# Reading a nanobody interface on a sigma-70-like protein

The starting design is a 114-residue nanobody modelled against a helical face of a sigma-70-like protein from Dinghuibacter. The target sequence may represent just one domain. Every structure and every verdict on binding here comes from computation, not from measurement.

Target: MHAIDLEPCVPGEIAADLDLIKRLQRKDLLAYRELIERYYSFVYMMALTLHRDETVADQYVLELFTHAWNHASGMTARGSLRSYFFKLIYAKYQRYVSMLPTIKEMV

Starting nanobody: QVQLVESGGGLVQAEGSLRLSCLVSGDVSDNVMLGWYRQAPGKQREFVARILWFGFEIYADSVRGRFTISKDNSKKTLYLQMGSLQPEDTAVYYCRLVSTEEYWGQGTQVTVSS

Backbone model:
């Protein structure tokens, strides 16, 4: 038995995220494609859960991946890219909620 | 206000090819998602292909390798090049644009005969 059970687990997602971040900071278009392929469903499904609106979920995808491309220099190893997108999703959602009139005014 | 007008549909034999066009008019921001959907009689509308602002293409598994989405910014036109067409591809094809709002075209009929 190898000592895998004794080591801190999982080079997987975090190591892949660090590679993506470095390549995105070099404006690597293949890295951007990989980022979208890996995190598209997460961003889409989270936004769909919050809004229950497929068009709004598409708008989250568009905005957040555009943001990731334009601001890769601000990505840090503080957390995973999943955590990065989670924070962006909730920041956008909180701004949306703070700008809403009452529900009566919306209908 | 955004208006989408599809064209290029028609009747084509199996294994044939067809190119759909969607002219985008009106005030459209640069940050948009464009795509193609289709609806066969008695079925729900389904995703076909999508292109992000930076040119990344996403395809439904059923059309990957046979269809190509593209965009000509100077003509404000979205294209769907359809190859190796099969009767199962028969549907009304709709152009879709997502920005702060969602817009759909009126659709163009594609009929693939066996």
């Amino acid at each position: 038995m190898h000592a895998i059970d004794l080591e801190p687990c999982v080079p997987g997602e975090i190591a892949a995220d660090l590679d993506l971040i470095k390549r995105l900071q070099r404006k690597d278009l293949l890295a951007y494609r990989e980022l979208i392929e890996r995190y598209y469903s997460f961003v889409y499904m989270m936004a769909l859960t919050l809004h229950r609106d497929e068009t709004v979920a598409d708008q989250y995808v568009l905005e957040l991946f555009t943001h990731a491309w334009n601001h890769a220099s601000g990505m840090t190893a503080r957390g995973s890219l999943r955590s990065y997108f989670f924070k962006l999703i909730y920041a956008k959602y909180q701004r949306y909620v703070s700008m809403l009139p009452t529900i009566k005014e919306m209908v | 206000q955004v208006q989408l007008v599809e064209s290029g549909g028609g009747l084509v034999q199996a294994e044939g090819s067809l190119r759909l066009s969607c002219l985008v008019s009106g005030d459209v921001s640069d940050n948009v998602m464009l795509g193609w959907y289709r609806q066969a009689p008695g079925k729900q509308r389904e995703f076909v292909a999508r292109i992000l602002w930076f040119g990344f293409e996403i395809y439904a598994d059923s059309v990957r390798g046979r269809f190509t989405i593209s965009k000509d910014n100077s003509k404000k036109t979205l294209y769907l090049q359809m190859g190796s067409l099969q009767p199962e591809d028969t549907a009304v094809y709709y152009c879709r644009l997502v920005s702060t709002e969602e817009y759909w075209g009126q659709g163009t009929q594609v009929t693939v005969s066996s």

Residues are numbered sequentially along each chain, without an antibody numbering scheme.

The binder's CDR2 loop lays L52, F54, F56 and I58 over a largely hydrophobic patch that includes the target's L29, Y32, I36, Y40 and W69, while its R50 hydrogen bonds to Y40. From CDR1, M33 rests against the target's D58, V61 and L62. CDR3 meets the target's T55, D58 and Q59, largely through polar contacts. Each change below is made to the nanobody and compared with the running best, initially this starting design.

## 1. R50L

In CDR2, R50 hydrogen bonds to the target's Y40. Is the R50L variant predicted to bind worse than the running best?

Result: Yes, far worse. The model cannot place this binder reliably. Leucine has neither arginine's charge nor its hydrogen bond donors, so the loss of a polar anchor is a likely cause.

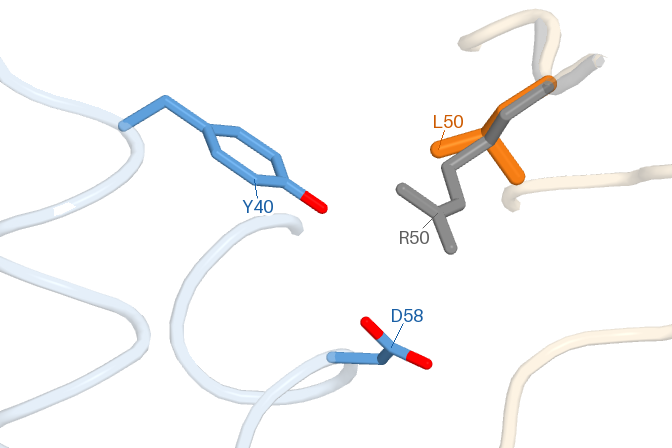
R50L laid onto the earlier pose near Y40 and D58, with the old side chain in gray, the new one in orange and target residues in blue. Here and below, any dashes link polar atoms that lie close in one sampled model; the text counts only contacts that most of the models share.

## 2. F56G

F56, also in CDR2, lies against the target's L29, Y32, R33 and I36. Is F56G predicted to be better, worse or equivalent?

Result: About equivalent, and it is not kept. Glycine makes no consistent contact with the target. The contacts do not explain why losing a whole ring costs so little here.

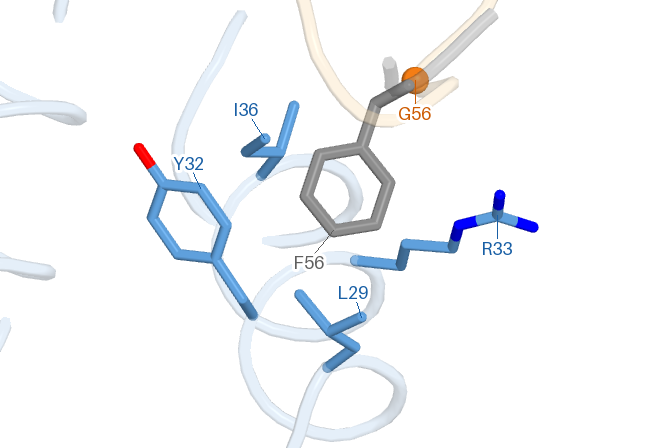
F56G with the target's L29, Y32, R33 and I36.

## 3. R50W

This change puts a large aromatic in place of the arginine that bonds to the target's Y40. Is R50W a stronger predicted binder than the running best?

Result: No, far weaker. Again the binder's placement is uncertain. Neither leucine nor tryptophan substitutes for arginine, which suggests that the site needs its charge or flexible polar reach.

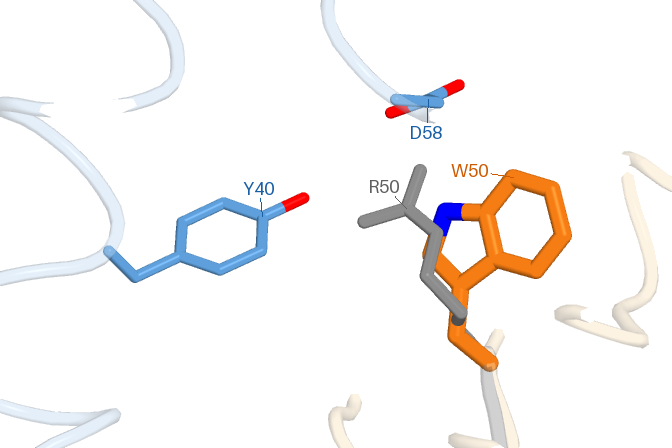
R50W laid onto the earlier pose, beside the target's Y40 and D58.

## 4. L52S

L52 in CDR2 leans on the target's I36. Is L52S harmful or helpful to the modelled complex?

Result: Harmful. No dependable binding arrangement emerges. A small, polar serine is probably a poor cover for the hydrophobic surface that leucine occupies.

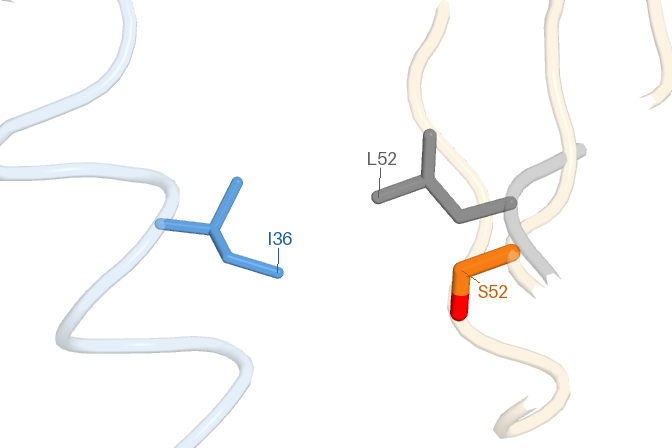
L52S next to the target's I36.

## 5. W53L

W53 in CDR2 only grazes the target's L62. Going by the predictions, should W53L be avoided?

Result: No, it boosts predicted binding and becomes the running best. L53 sits against the target's T66 and the binder's F54 picks up L29, although V98 loses its contact with Q59. Replacing a bulky, little-used ring may let the loop settle more closely.

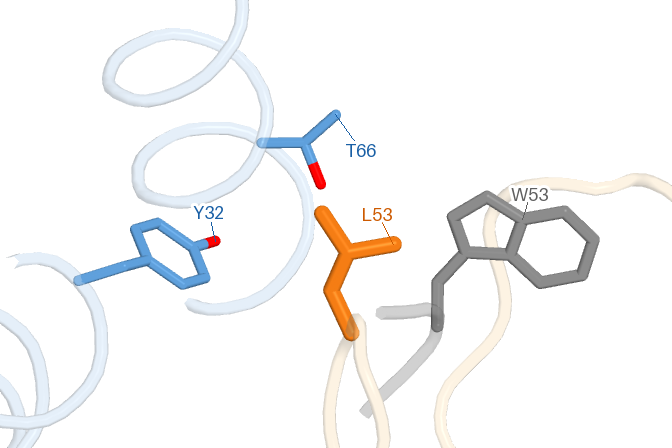
W53L with the target's Y32 and T66.

## 6. T100R

T100 in CDR3 hydrogen bonds to the target's Q59 through its backbone. Does T100R give better predicted affinity than the running best has?

Result: No, about equal, so threonine stays. R100 only brushes Q59. The long, charged side chain seems to find no useful partner, and the looser contact carries no clear cost.

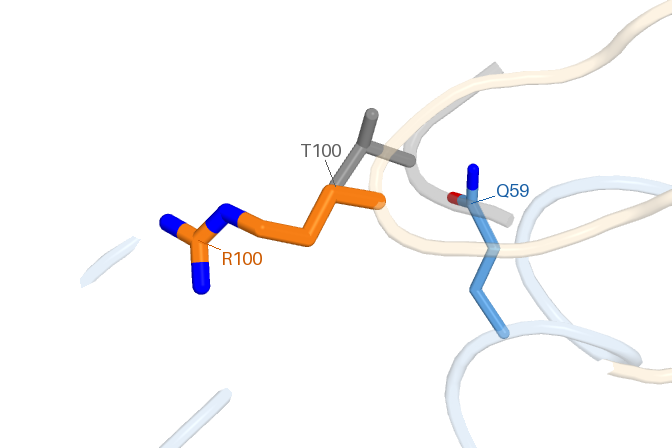
T100R beside the target's Q59.

## 7. F54L

The ring of F54 in CDR2 touches the target's L29, Y32 and W69. Is the F54L variant expected to bind worse than the running best?

Result: No, it is roughly equivalent and is not carried forward. Leucine reaches the same target residues, suggesting that this position does not need an aromatic ring.

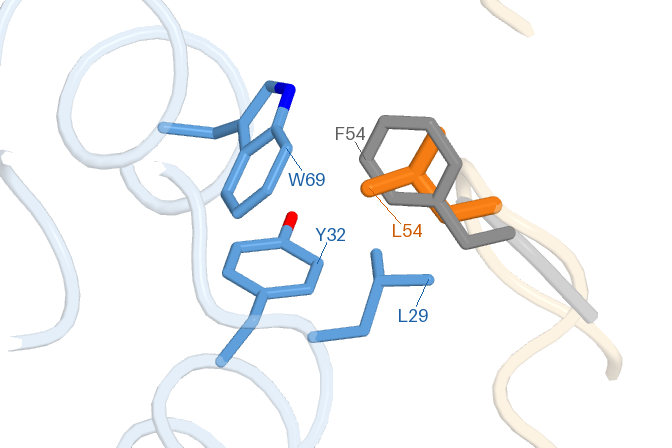
F54L among the target's L29, Y32 and W69.

## 8. F54V

Now a short, branched valine replaces the same ring against the target's L29, Y32 and W69. How does F54V compare in the model: better, worse or equivalent?

Result: Better, and the running best is now W53L+F54V. V54 keeps Y32 but gives up L29 and W69, while the binder's L53 moves from the target's T66 to I36 and L62. Valine, shorter than either phenylalanine or leucine, may leave its neighbor room to reach more hydrophobic partners.

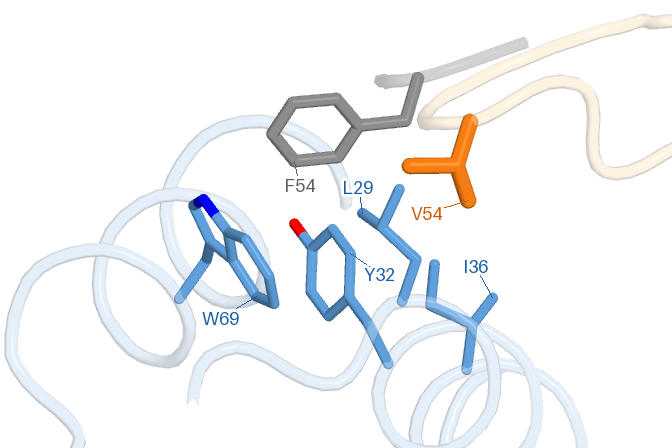
F54V with the target's L29, Y32, I36 and W69.

## 9. R96S

R96 in CDR3 forms a salt bridge with the target's D58 and a hydrogen bond to T55. Is R96S predicted to bind more strongly than the running best?

Result: No, far more weakly. The model no longer finds a convincing complex. Serine is uncharged and presumably too short to reach arginine's partners.

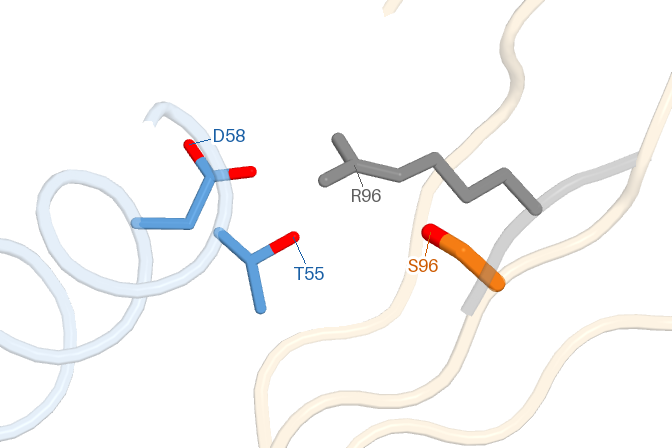
R96S near the target's T55 and D58.

## 10. R96H

Histidine is next in place of the arginine that links to the target's T55 and D58. Is R96H expected to harm or help the complex?

Result: It is very harmful, and the binder's position is again uncertain. Histidine can hydrogen bond, but it is shorter and mostly uncharged at neutral pH, so it probably cannot replace the salt bridge.

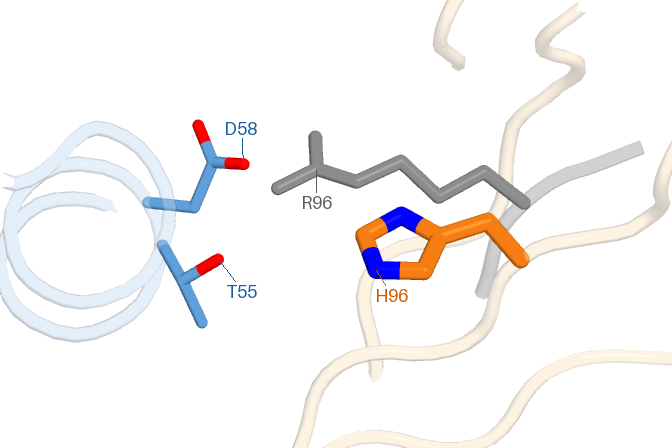
R96H near the target's T55 and D58.

## 11. N31L

In the running best, N31 in CDR1 hydrogen bonds to the target's T66. Do the predictions argue for avoiding N31L?

Result: Yes, predicted binding drops. Leucine still touches T66 but cannot bond to its hydroxyl. The binder's V54 gains the target's L29 while L53 loses I36. Either the missing hydrogen bond or this shift in CDR2 could be responsible.

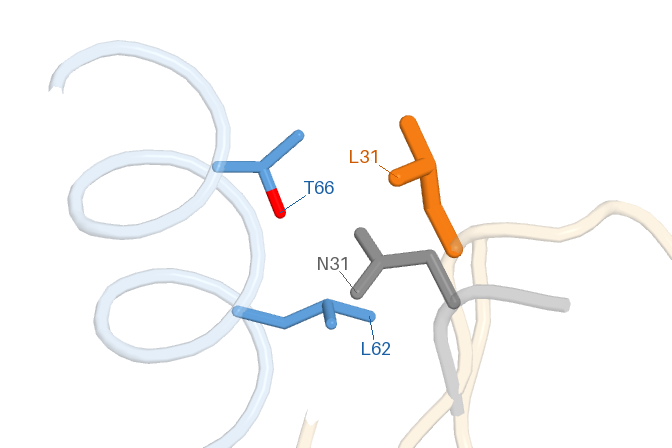
N31L with the target's L62 and T66.

## 12. F56L

At this stage the binder's F56 rests on the target's I36 and E37. Does F56L improve on the predicted affinity of the running best?

Result: No, it is poorer. L56 keeps both contacts and adds R33, but the binder's L53 comes away from I36. The ring may help position its neighbors in the current loop, even though it was dispensable in the starting design.

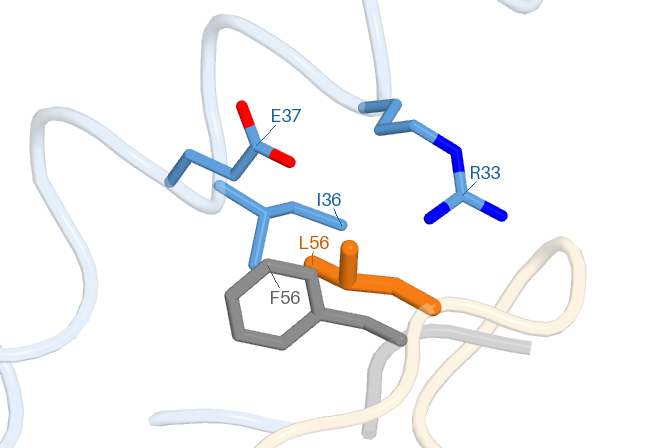
F56L with the target's R33, I36 and E37.

## 13. R96I

This change puts a hydrophobic residue where the binder's R96 bonds to the target's T55 and D58. Is the R96I variant a worse predicted binder than the running best?

Result: Yes, far worse, with no trustworthy placement on the target. Serine, histidine and isoleucine differ widely, but all lack a long, positively charged side chain. That points to the pairing with D58 as an anchor.

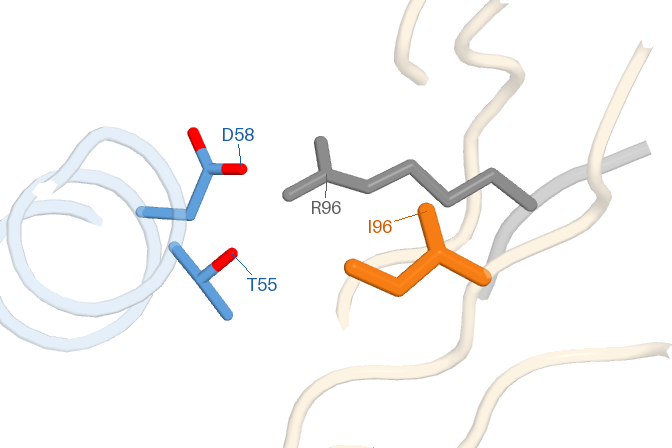
R96I near the target's T55 and D58.

## 14. V32F

V32 in CDR1 makes only glancing contact with the target's L62. Is V32F modelled as a better binder, a worse one or an equivalent?

Result: An equivalent, so valine stays. Phenylalanine also just skims L62, suggesting that extra bulk here adds little to the interface.

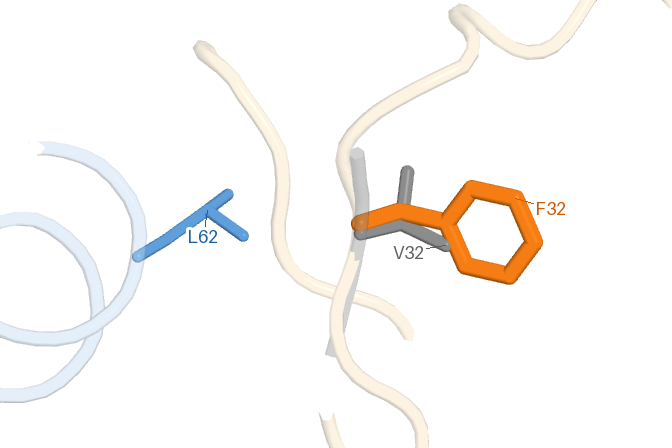
V32F beside the target's L62.

## 15. M33V

M33 in CDR1 now lies against the target's D58 and V61. Is the M33V variant expected to be stronger than the running best?

Result: Yes, far stronger, and the running best becomes W53L+F54V+M33V. V33 contacts the target's D58 and L62. The binder's framework residue Y37 gains a hydrogen bond to the target's E54, and R50 both touches and hydrogen bonds to the target's Y44. A compact valine may let the surfaces draw together, bringing these polar groups within reach.

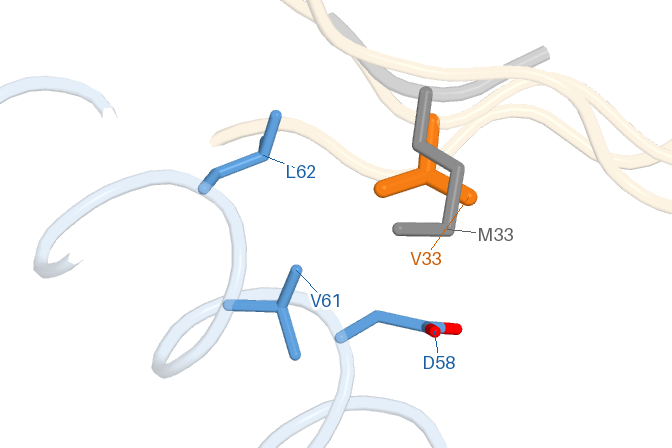
M33V with the target's D58, V61 and L62.

## 16. T100R

T100R returns on the updated binder, where the backbone of T100 still bonds to the target's Q59. Is it harmful or helpful in the prediction?

Result: Neither; it is roughly neutral and is not kept. This time R100 preserves the backbone hydrogen bond. Both tests suggest that the choice between these side chains matters little.

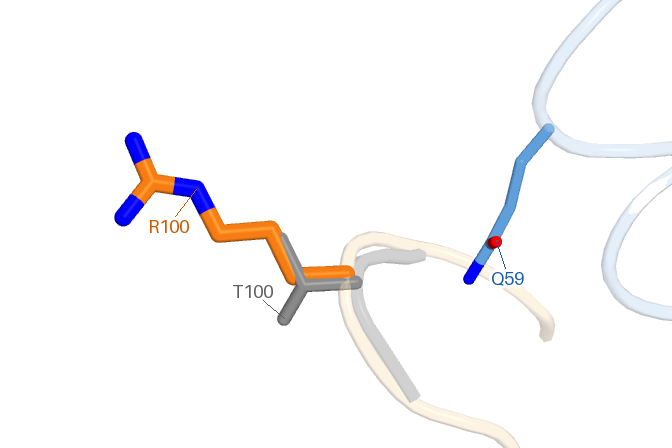
T100R beside the target's Q59.

## 17. F56Y

The binder's F56 now covers the target's I36, E37 and Y40, and tyrosine adds a hydroxyl to its ring. Should F56Y be avoided, according to the model?

Result: Yes, predicted binding falls. Y56 meets the same residues, but the binder's L52 loses the target's V61 and L53 loses L62. Accommodating the hydroxyl may nudge the rest of CDR2 out of place.

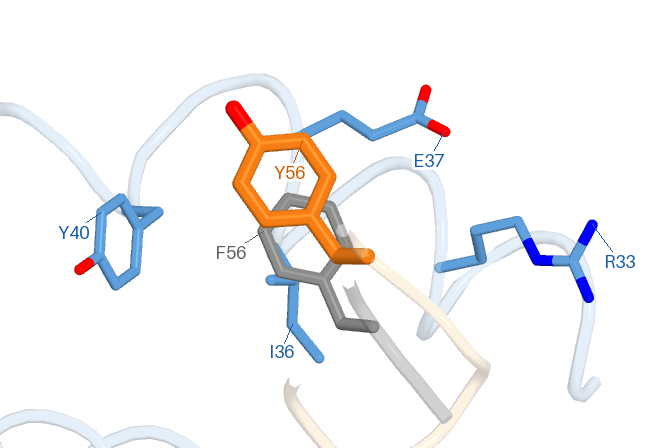
F56Y with the target's R33, I36, E37 and Y40.

## 18. E102V

E102 in CDR3 both rests against the target's T55 and hydrogen bonds to it. Does E102V bring better predicted affinity than the running best has?

Result: No, poorer. Valine keeps the touch but loses the hydrogen bond. As with N31L, a threonine on the target appears to prefer a polar partner.

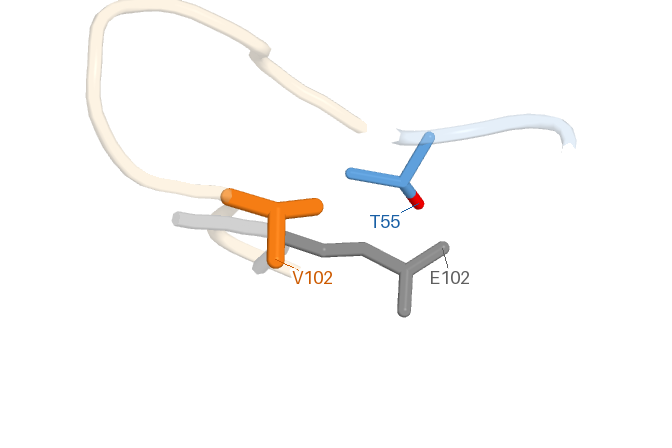
E102V next to the target's T55.

## 19. F56S

A small, polar serine replaces the binder's ring over the target's I36, E37 and Y40. Is the F56S variant predicted to bind worse than the running best?

Result: Yes, far worse. S56 makes only faint contact with the target's R33 and I36. The binder's L53 trades I36 for Y32, V33 loses D58, and R50 loses its hydrogen bond to Y44. Since glycine was tolerated in the starting design, the reliance on F56 may have arisen as the interface changed, though glycine was not retested.

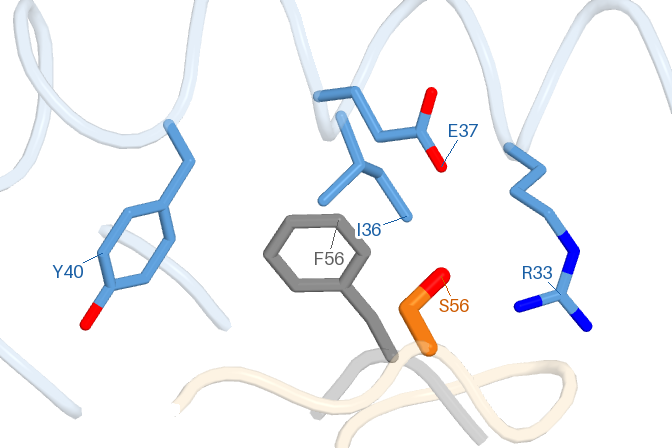
F56S with the target's R33, I36, E37 and Y40.

## What the target wants from a binder

The best design overall is M33V+W53L+F54V. It has a confidently modelled interface and is predicted to bind far better than the starting design.

Final nanobody: QVQLVESGGGLVQAEGSLRLSCLVSGDVSDNVVLGWYRQAPGKQREFVARILLVGFEIYADSVRGRFTISKDNSKKTLYLQMGSLQPEDTAVYYCRLVSTEEYWGQGTQVTVSS

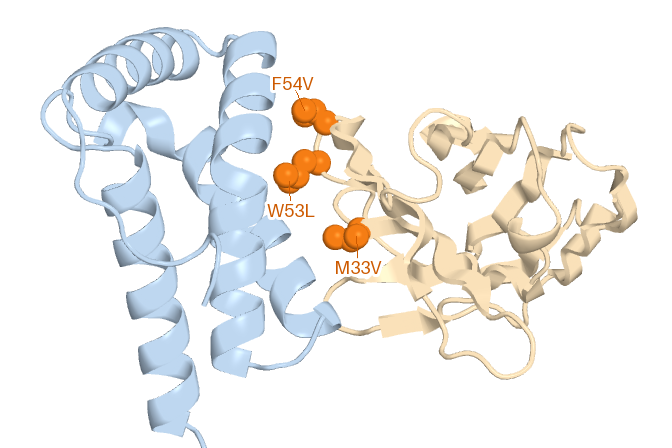
The final complex, with the target in pale blue, the binder in pale orange and the side chains that differ from the start as orange spheres.

The predictions favor arginine at binder positions 50 and 96. In the final model both form salt bridges with the target's D58, while R50 also bonds to Y40 and Y44, and R96 to T55. Every replacement tried at either position is far worse. Polar partners for the target's threonines are favored too, with N31 at T66 and E102 at T55. The binder's Y37 adds a bond to E54, and the backbone of S99 and T100 holds Q59.

For the hydrophobic surface running from the target's Y32 and I36 to L62 and F65, the models prefer modest aliphatic side chains: valine at binder positions 33 and 54, and leucine at 52 and 53. Each retained change makes a side chain smaller and brings new contacts elsewhere. With leucine at 53 and valine at 54, position 56 does best with phenylalanine, which beats leucine, tyrosine and serine.

The predictions argue against removing either arginine, swapping N31 or E102 for a hydrophobic residue, or putting serine at 52 or 56. The larger side chains tried at 32 and 100 offer no predicted gain.